Editing a minibinder against an HTH luxR-type domain-containing protein

The target was an HTH luxR-type domain-containing protein from Bacteroidota.

Target sequence: MIEQNFVQDKDWDDFRQIFEQVHQDFFQRLQRNSQDLTPSDLRLASLIRLNIPSKDIAVVLGISPDSLRIARYRLRKKLGMTQGDSLSHFIGSL

Starting minibinder: QMSKKEFKKHIDKIAERIEKNKMKNAGGDDIYKIAKLAKALVKFLYSSFEQAVREMEEEDDDD

Structure prediction before any mutation:
């Protein structure tokens, strides 16, 4: 289990480092609004920042559309977003 | 429900769109960074998919 996650964690770490070269300080700015963001939350936010449509996000994460809807809802709550605020617009402004 | 081949095809398509759309307005250094980003994304997503498939197969094994 830990060894398998080591390979995934390495690829995530590589992606995250390169992502921040393109979108400087993105995760720092994102985490300024919440300190409870999990690695899954960060991965979701990065895909949204890349303007990947929600249907494609669900496919590449290997989750159902309903599971993605729940993950987006939890991320909104953790970011303290008010009703009417677009998650995609907020993340895109970072 | 999605096959391994279909998943890889989706990932490759997403990577191509990122390169194509970002490269239209990018300078030389930005083009290089965008290409690295697309490659790293493909590696990360494919590794995550392979892990999920392997875990499903292990659950079906008789111990």
């Amino acid at each position: 289990m830990i060894e398998q996650n080591f390979v995934q964690d390495k690829d995530w770490d590589d992606f995250r480092q390169i992502f921040e070269q393109v979108h400087q300080d993105f995760f720092q700015r994102l985490q300024r609004n919440s300190q409870d963001l999990t690695p899954s939350d960060l991965r979701l936010a990065s895909l949204i920042r890349l303007n990947i449509p929600s249907k494609d996000i669900a496919v590449v994460l290997g989750i159902s559309p309903d599971s993605l809807r729940i993950a987006r809802y939890r991320l909104r709550k953790k970011l303290g977003m008010t009703q009417g605020d677009s998650l995609s617009h907020f993340i895109g402004s970072l | 429900q999605m096959s391994k081949k279909e998943f890889k095809k989706h990932i490759d398509k997403i990577a191509e769109r990122i390169e194509k759309n970002k490269m239209k307005n990018a300078g030389g250094d930005d083009i290089y960074k965008i290409a690295k980003l697309a490659k790293a994304l493909v590696k990360f997503l494919y590794s995550s998919f392979e892990q999920a498939v392997r875990e499903m197969e292990e659950e079906d094994d008789d111990d």

All the structures and binding effects described here were predicted by computation, and none was measured.

The first variant changed the binder's His10 to Met and Leu41 to Arg, which together made it a worse predicted binder. In the starting design, His10 on the first helix rested against target Val59, and Leu41 on the second helix lay against target Phe15. The variant could not be placed on the target with confidence, so its new contacts were unknown. Putting a charged arginine against a hydrophobic surface was a plausible cause, but the two edits were not tested separately. The starting design remained the parent sequence, the best design so far and the base for further edits.

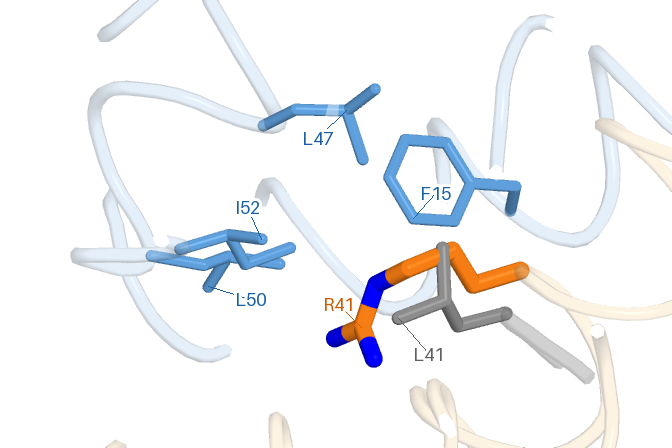
Binder Leu41 to Arg beside target Phe15, Leu47, Leu50 and Ile52, with the old side chain in gray, the new one in orange and target residues in blue. Dashes in these pictures mark polar contacts in a single prediction; only those that persist from model to model count as bonds in the text.

With Leu37 changed to Phe, the binder was predicted to engage the target less readily. Leu37, on the second helix, had nestled among target Phe15, Ile18, Phe19 and Val22. Phenylalanine is also hydrophobic, but its ring is larger and flatter than the branched tip of leucine, and it may not have fitted the same space. There was no reliable model of the complex to check this against, and leucine stayed.

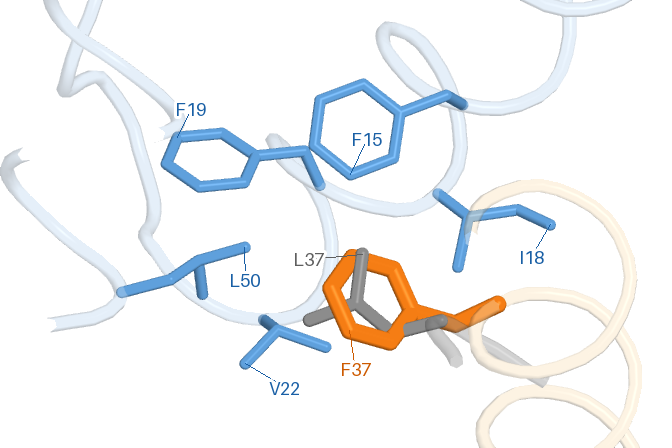
Binder Leu37 to Phe, shown with target Phe15, Ile18, Phe19, Val22 and Leu50.

The computed outcome of Lys36 to Trp for engagement of the target was a loss. Lys36, also on the second helix, had leaned on target Ile18, a reasonable pairing because lysine carries its charge at the end of a hydrocarbon chain. The tryptophan variant had no dependable bound arrangement, so excess bulk was only a possible explanation. The edit was dropped.

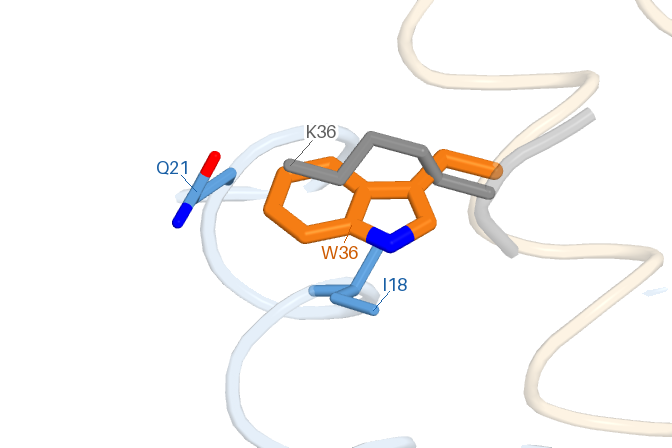
Binder Lys36 to Trp, shown with target Ile18 and Gln21.

Compared with the parent sequence, Leu45 to Ala gave a gain in predicted binding. This second-helix position touched target Val60 both before and after the edit. What changed was its surroundings: binder Phe44 gained contact with target Val60 and Leu61, while binder Phe7 lost contact with Val60. The smaller side chain probably let the helix settle so that the neighboring ring could reach more of the target. Ala45 was carried forward.

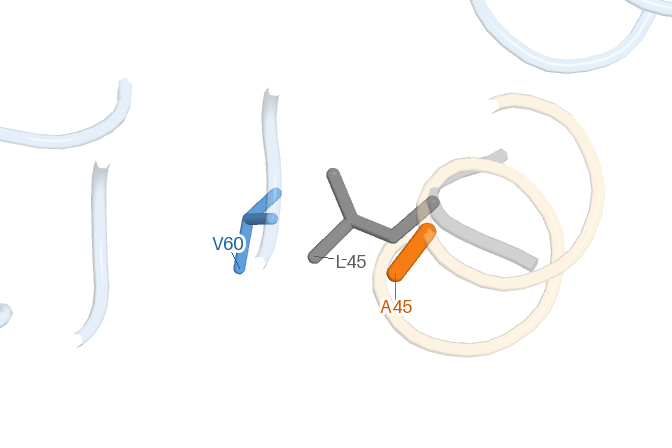
Binder Leu45 to Ala, shown with target Val60.

With Asn21 changed to Glu, the target was expected to be held more tightly. Neither side chain made a consistent contact with the target from this spot near the end of the first helix. Elsewhere, binder Lys22 came to rest on target Val22, and binder Ala52 on target Gly62. Glutamate generally suits a helix better than asparagine and may have steadied this region, but the contacts offered no direct explanation. Glu21 joined the parent sequence.

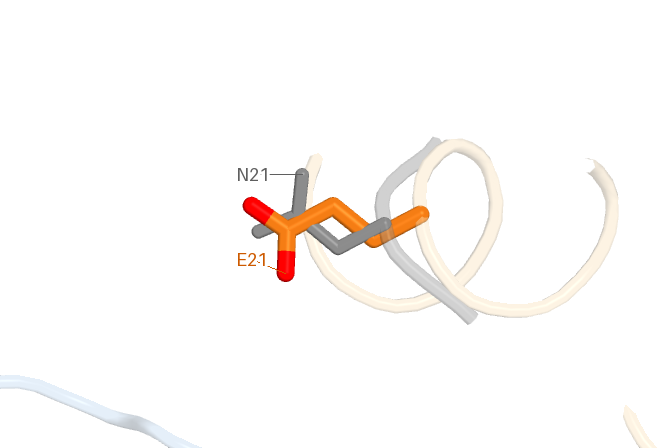
Binder Asn21 to Glu, with no target residue near enough to be drawn.

The next variant combined Arg17 to Phe with Ala40 to Met, and it was modelled as a weaker binder than its parent. On the first helix, Arg17 had donated a hydrogen bond to the backbone of target Asn51. Phe17 lay against target Asn51 and Ile52 but could not replace that bond. On the second helix, Ala40 had touched target Phe15, and Met40 extended that contact to Asp14 and Ile18.

Binder Lys43 also gained a salt bridge to target Asp11, but binder Ile11, Lys22 and Ala52 lost their respective contacts with target Val60, Val22 and Gly62. The missing hydrogen bond or a shift caused by the longer methionine could have been responsible. Neither edit was kept.

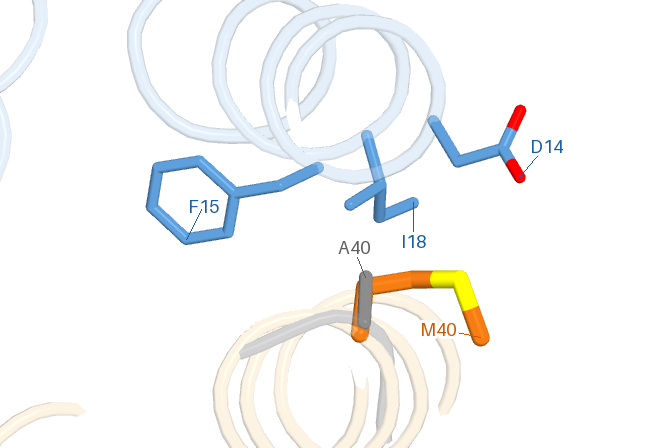
Binder Ala40 to Met, shown with target Asp14, Phe15 and Ile18.

Changing Ala45 to Trp made predicted binding far worse. Alanine had sat against target Val60, whereas the tryptophan variant yielded no trustworthy placement on the target. At this position alanine had done better than leucine and much better than tryptophan, which suggested that the second helix needed to pass close to the target, with little room for a side chain in between. Ala45 stayed.

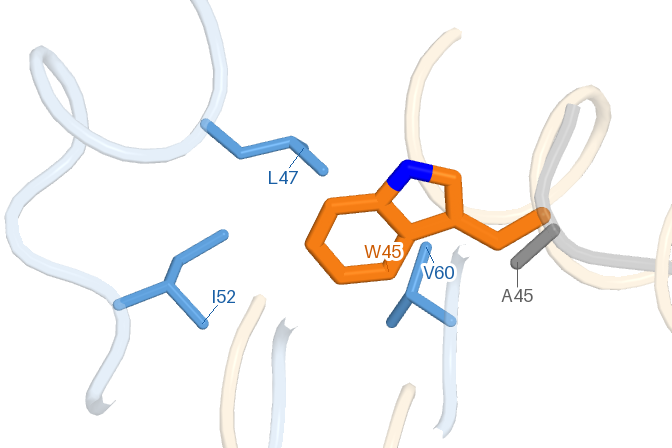
Binder Ala45 to Trp, shown with target Leu47, Ile52 and Val60.

After the edit Ser48 to Ile, the binder was predicted to engage the target about as before. Both side chains touched target Leu61 from the second helix. Binder Lys43 gained a salt bridge to target Asp11, but binder Phe44 lost target Val60 and Leu61, and binder Ala45 also came away from Val60. These changes may have roughly cancelled, and the parent sequence was left as it was.

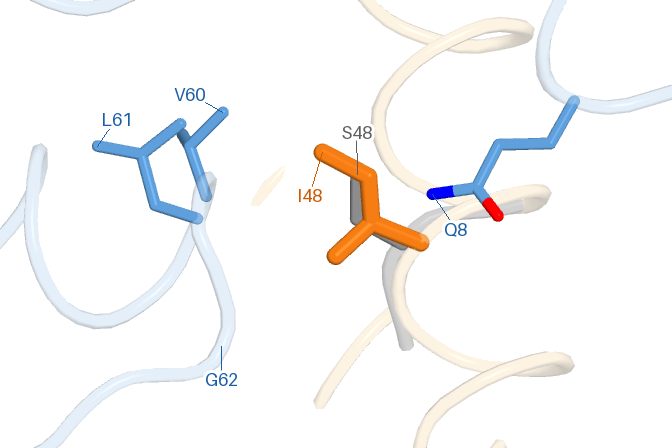
Binder Ser48 to Ile, shown with target Gln8, Val60, Leu61 and Gly62.

The modelled outcome of Lys33 to Ile together with Phe44 to Trp was an improvement. Both positions lay on the second helix. Lys33 had touched target Gln21, and Ile33 added the hydrophobic Ile18 and Val22. Trp44 kept the old ring's contacts with target Asp11, Trp12, Arg43 and Leu61, gave up Val60, and reached Phe15 and Leu47. Its larger ring system seemed to fill this partly aromatic site more fully.

Other contacts shifted too. Binder Arg17 met target Pro53 and formed a salt bridge with Asp56, and binder Ser48 exchanged its contact with target Leu61 for a hydrogen bond to Gln8. Binder Ala45 and Ala52 parted from target Val60 and Gly62, respectively. The gain could not be assigned to either edit alone, and both were carried forward.

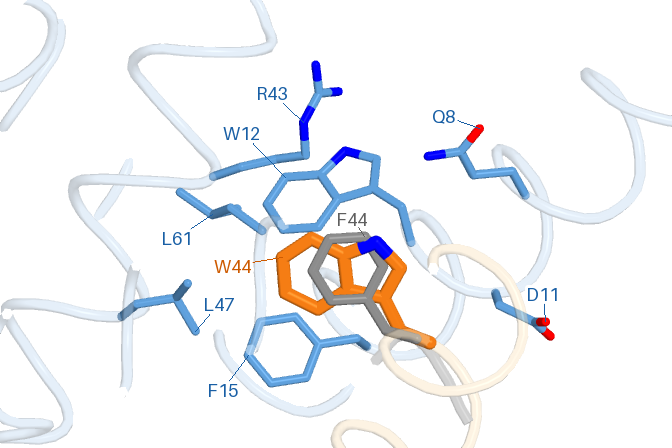
Binder Phe44 to Trp, shown with target Gln8, Asp11, Trp12, Phe15, Arg43, Leu47 and Leu61.

Against this new parent sequence, Glu21 to Val with Arg54 to Tyr was a predicted loss. Glu21 had by now formed a hydrogen bond to target Asn51, and valine made no lasting contact in its place. Farther along the binder, on the second helix, Arg54 had lacked a regular partner, while Tyr54 lay against target Met1 and hydrogen-bonded to its backbone.

Binder Trp44 and Ala45 gained target Val60, and binder Ser47 gained target Val7. On the first helix, however, Ile18 lost target Leu50 and Ile52, and Lys22 lost target Val22. The second helix's new contacts apparently did not make up for those the first gave up. Both edits were discarded.

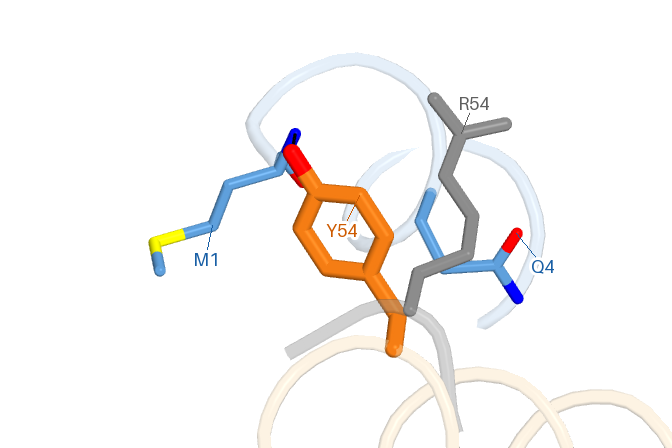
Binder Arg54 to Tyr, shown with target Met1 and Gln4.

With His10 changed to Tyr and Asp30 to Met, the binder was expected to hold the target more tightly. Tyr10 preserved histidine's hydrogen bond to target Asp56 and its contact with Val59, and also pressed against Asp56. On the second helix, Asp30 had made no stable target contact, and Met30 only grazed target Gln21 and Val22. Binder Arg17 lost target Pro53, and binder Ile33 lost target Val22. Tyrosine's combination of a broad ring and a hydrogen-bonding tip offered a plausible explanation, though a contribution from Met30 could not be excluded. Both edits entered the parent sequence.

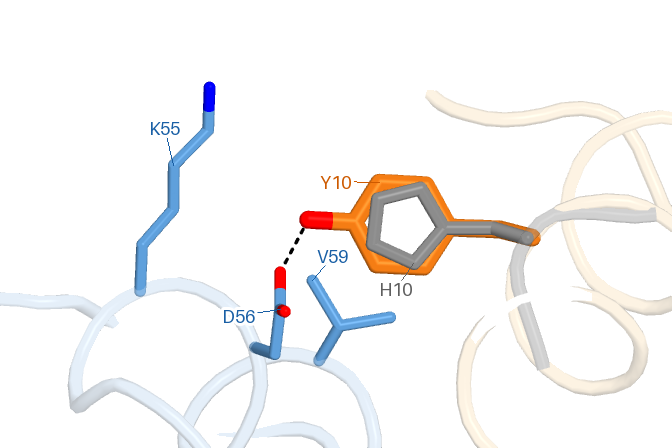
Binder His10 to Tyr, shown with target Lys55, Asp56 and Val59.

The Ile11 to Val variant, built from that parent, was computed to bind neither appreciably more strongly nor more weakly. Ile11 had reached target Val60 from the first helix, and valine, shorter by one carbon, no longer did so consistently. That contact seemed to contribute little by itself. The parent sequence kept Ile11.

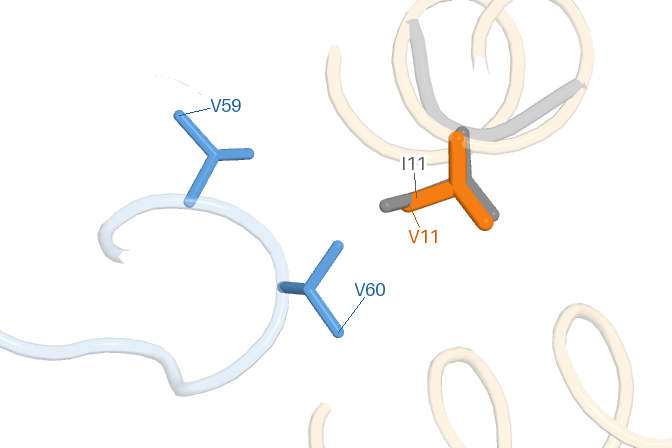
Binder Ile11 to Val, shown with target Val59 and Val60.

Changing Glu21 to Phe and Lys22 to Met made predicted binding worse. Glu21 had no persistent target contact in this parent, and Phe21 found target Asn51. Lys22 had rested on target Val22 and hydrogen-bonded to His23, while Met22 kept Val22 and added Leu50 but lost the bond. Binder Ile33 gained target Ile18 and Val22, whereas binder Ile18, Leu37 and Ser47 lost packing against target Leu50, Val22 and Asp11, respectively. The added hydrophobic groups may have displaced useful contacts as well as removing a polar one. Neither edit was retained.

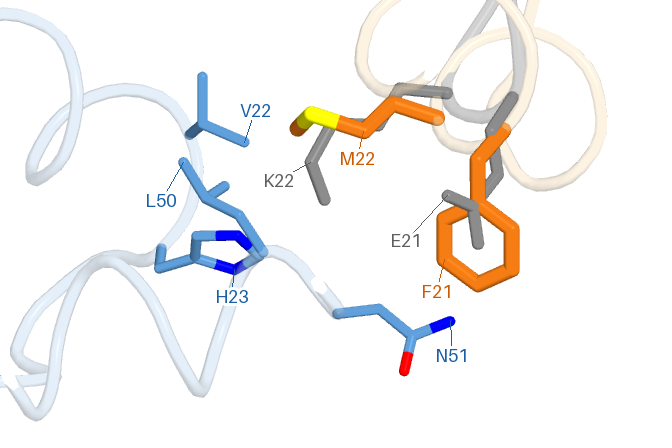
Binder Lys22 to Met and Glu21 to Phe, shown with target Val22, His23, Leu50 and Asn51.

With Lys36 changed to Leu, the binder was modelled as engaging the target much as before. Leucine touched target Ile18 just as lysine had. Taken with the earlier tryptophan variant, this suggested that the position did not need a positive charge and accepted an aliphatic chain more easily than a large ring. Lys36 stayed.

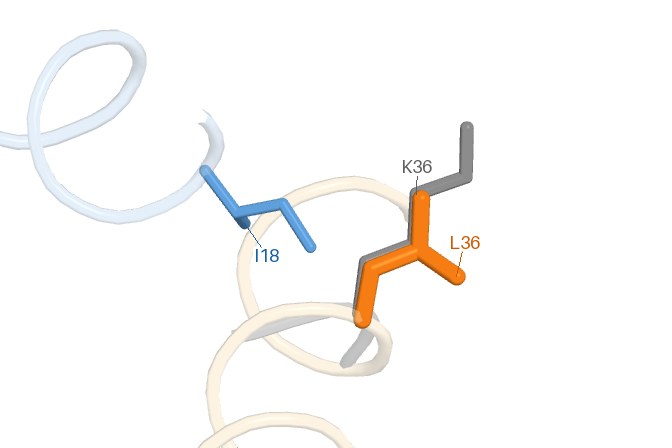
Binder Lys36 to Leu, shown with target Ile18.

Ser48 to Ile was then tried on the current parent sequence, and its predicted outcome was an improvement. Ser48 no longer had a steady partner on the target, whereas Ile48 lay against target Gln8 and Leu61 with no contacts lost elsewhere. The same edit had made little difference earlier, when it cost contacts at binder Phe44 and Ala45. Trp44, one helical turn away, may have made the setting more suitable, although other positions had also changed in between. Ile48 was carried forward.

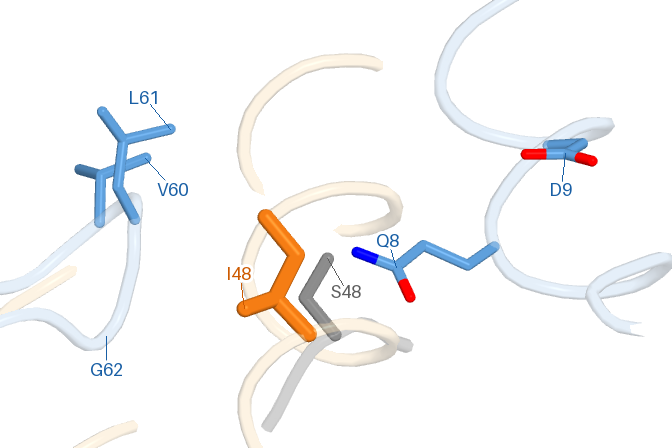
Binder Ser48 to Ile, shown with target Gln8, Asp9, Val60, Leu61 and Gly62.

Relative to the parent sequence, Ala52 to Leu was about a wash for predicted binding. Alanine was not consistently touching the target from this part of the second helix, and leucine reached Gly62 in a target loop. Glycine has no side chain to pack around, so the new contact probably buried little surface. Ala52 remained.

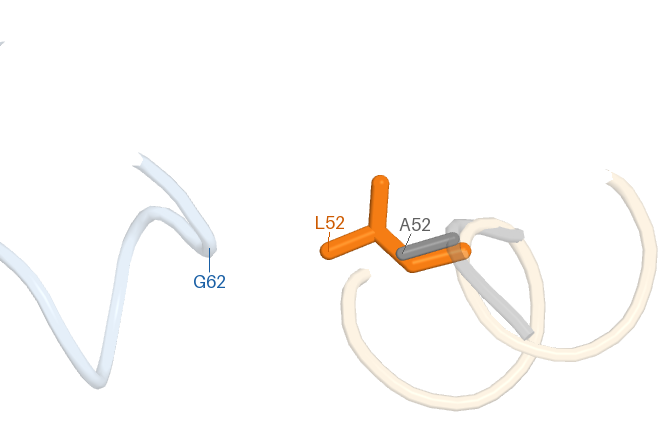
Binder Ala52 to Leu, shown with target Gly62.

With the binder's Ile18 changed to Val, the target was expected to be held about equally tightly. Valine kept this first-helix position's contacts with target Leu50 and Ile52, so either branched side chain seemed sufficient. Binder Glu21 gained a hydrogen bond and packing with target Asn51, and binder Ile33 touched target Gln21, without a clear net benefit. The parent sequence kept Ile18.

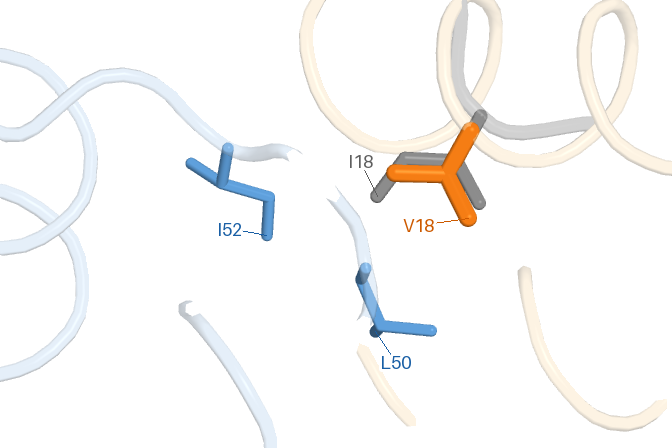
Binder Ile18 to Val, shown with target Leu50 and Ile52.

The best design overall carried His10 to Tyr, Asn21 to Glu, Asp30 to Met, Lys33 to Ile, Phe44 to Trp, Leu45 to Ala and Ser48 to Ile. It was predicted to bind far better than the starting design, and its interface was modelled with confidence.

Final sequence: QMSKKEFKKYIDKIAERIEKEKMKNAGGDMIYIIAKLAKALVKWAYSIFEQAVREMEEEDDDD

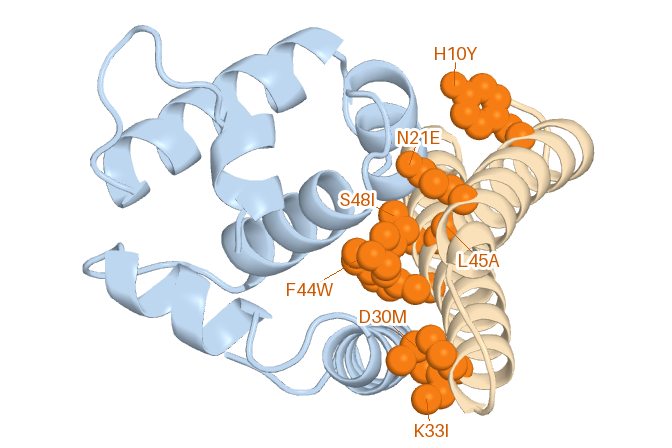
The whole final complex, with the target in pale blue, the binder in pale orange and the side chains that differ from the start as orange spheres.

The predictions favored a binder whose second helix covered the hydrophobic surface around target Phe15 with side chains of well-matched size. That meant leucine at 37 among target Phe15, Ile18, Phe19 and Val22, with binder Ala40 and Leu41 also against Phe15. It meant a large aromatic at 44, tryptophan in the best design, reaching target Trp12, Arg43, Leu47 and Leu61, and a small residue beside it at 45. In that setting isoleucine was favored at 48, against target Gln8 and Leu61, while binder Ser47 supplied a hydrogen bond to target Asp11.

On the first helix, the favored design laid hydrophobic Phe7, Ile11, Ile14 and Ile18 along target Val59, Val60, Ile52 and Leu50, with valine tolerated at 11 or 18. Polar side chains completed the face: binder Tyr10 and Arg17 paired with target Asp56, and binder Lys22 with target His23. Glutamate was preferred to asparagine at 21, although it touched the target only in some models.

The predictions argued against large rings at binder positions 36 and 37, and most strongly at 45. With less certainty, because the edits came in pairs, they also argued against a charge at 41 and against replacing the polar residues at 17, 21 and 22 with hydrophobic ones. Extra bulk tended to be favored where it extended the interface without costing the important contacts already in place.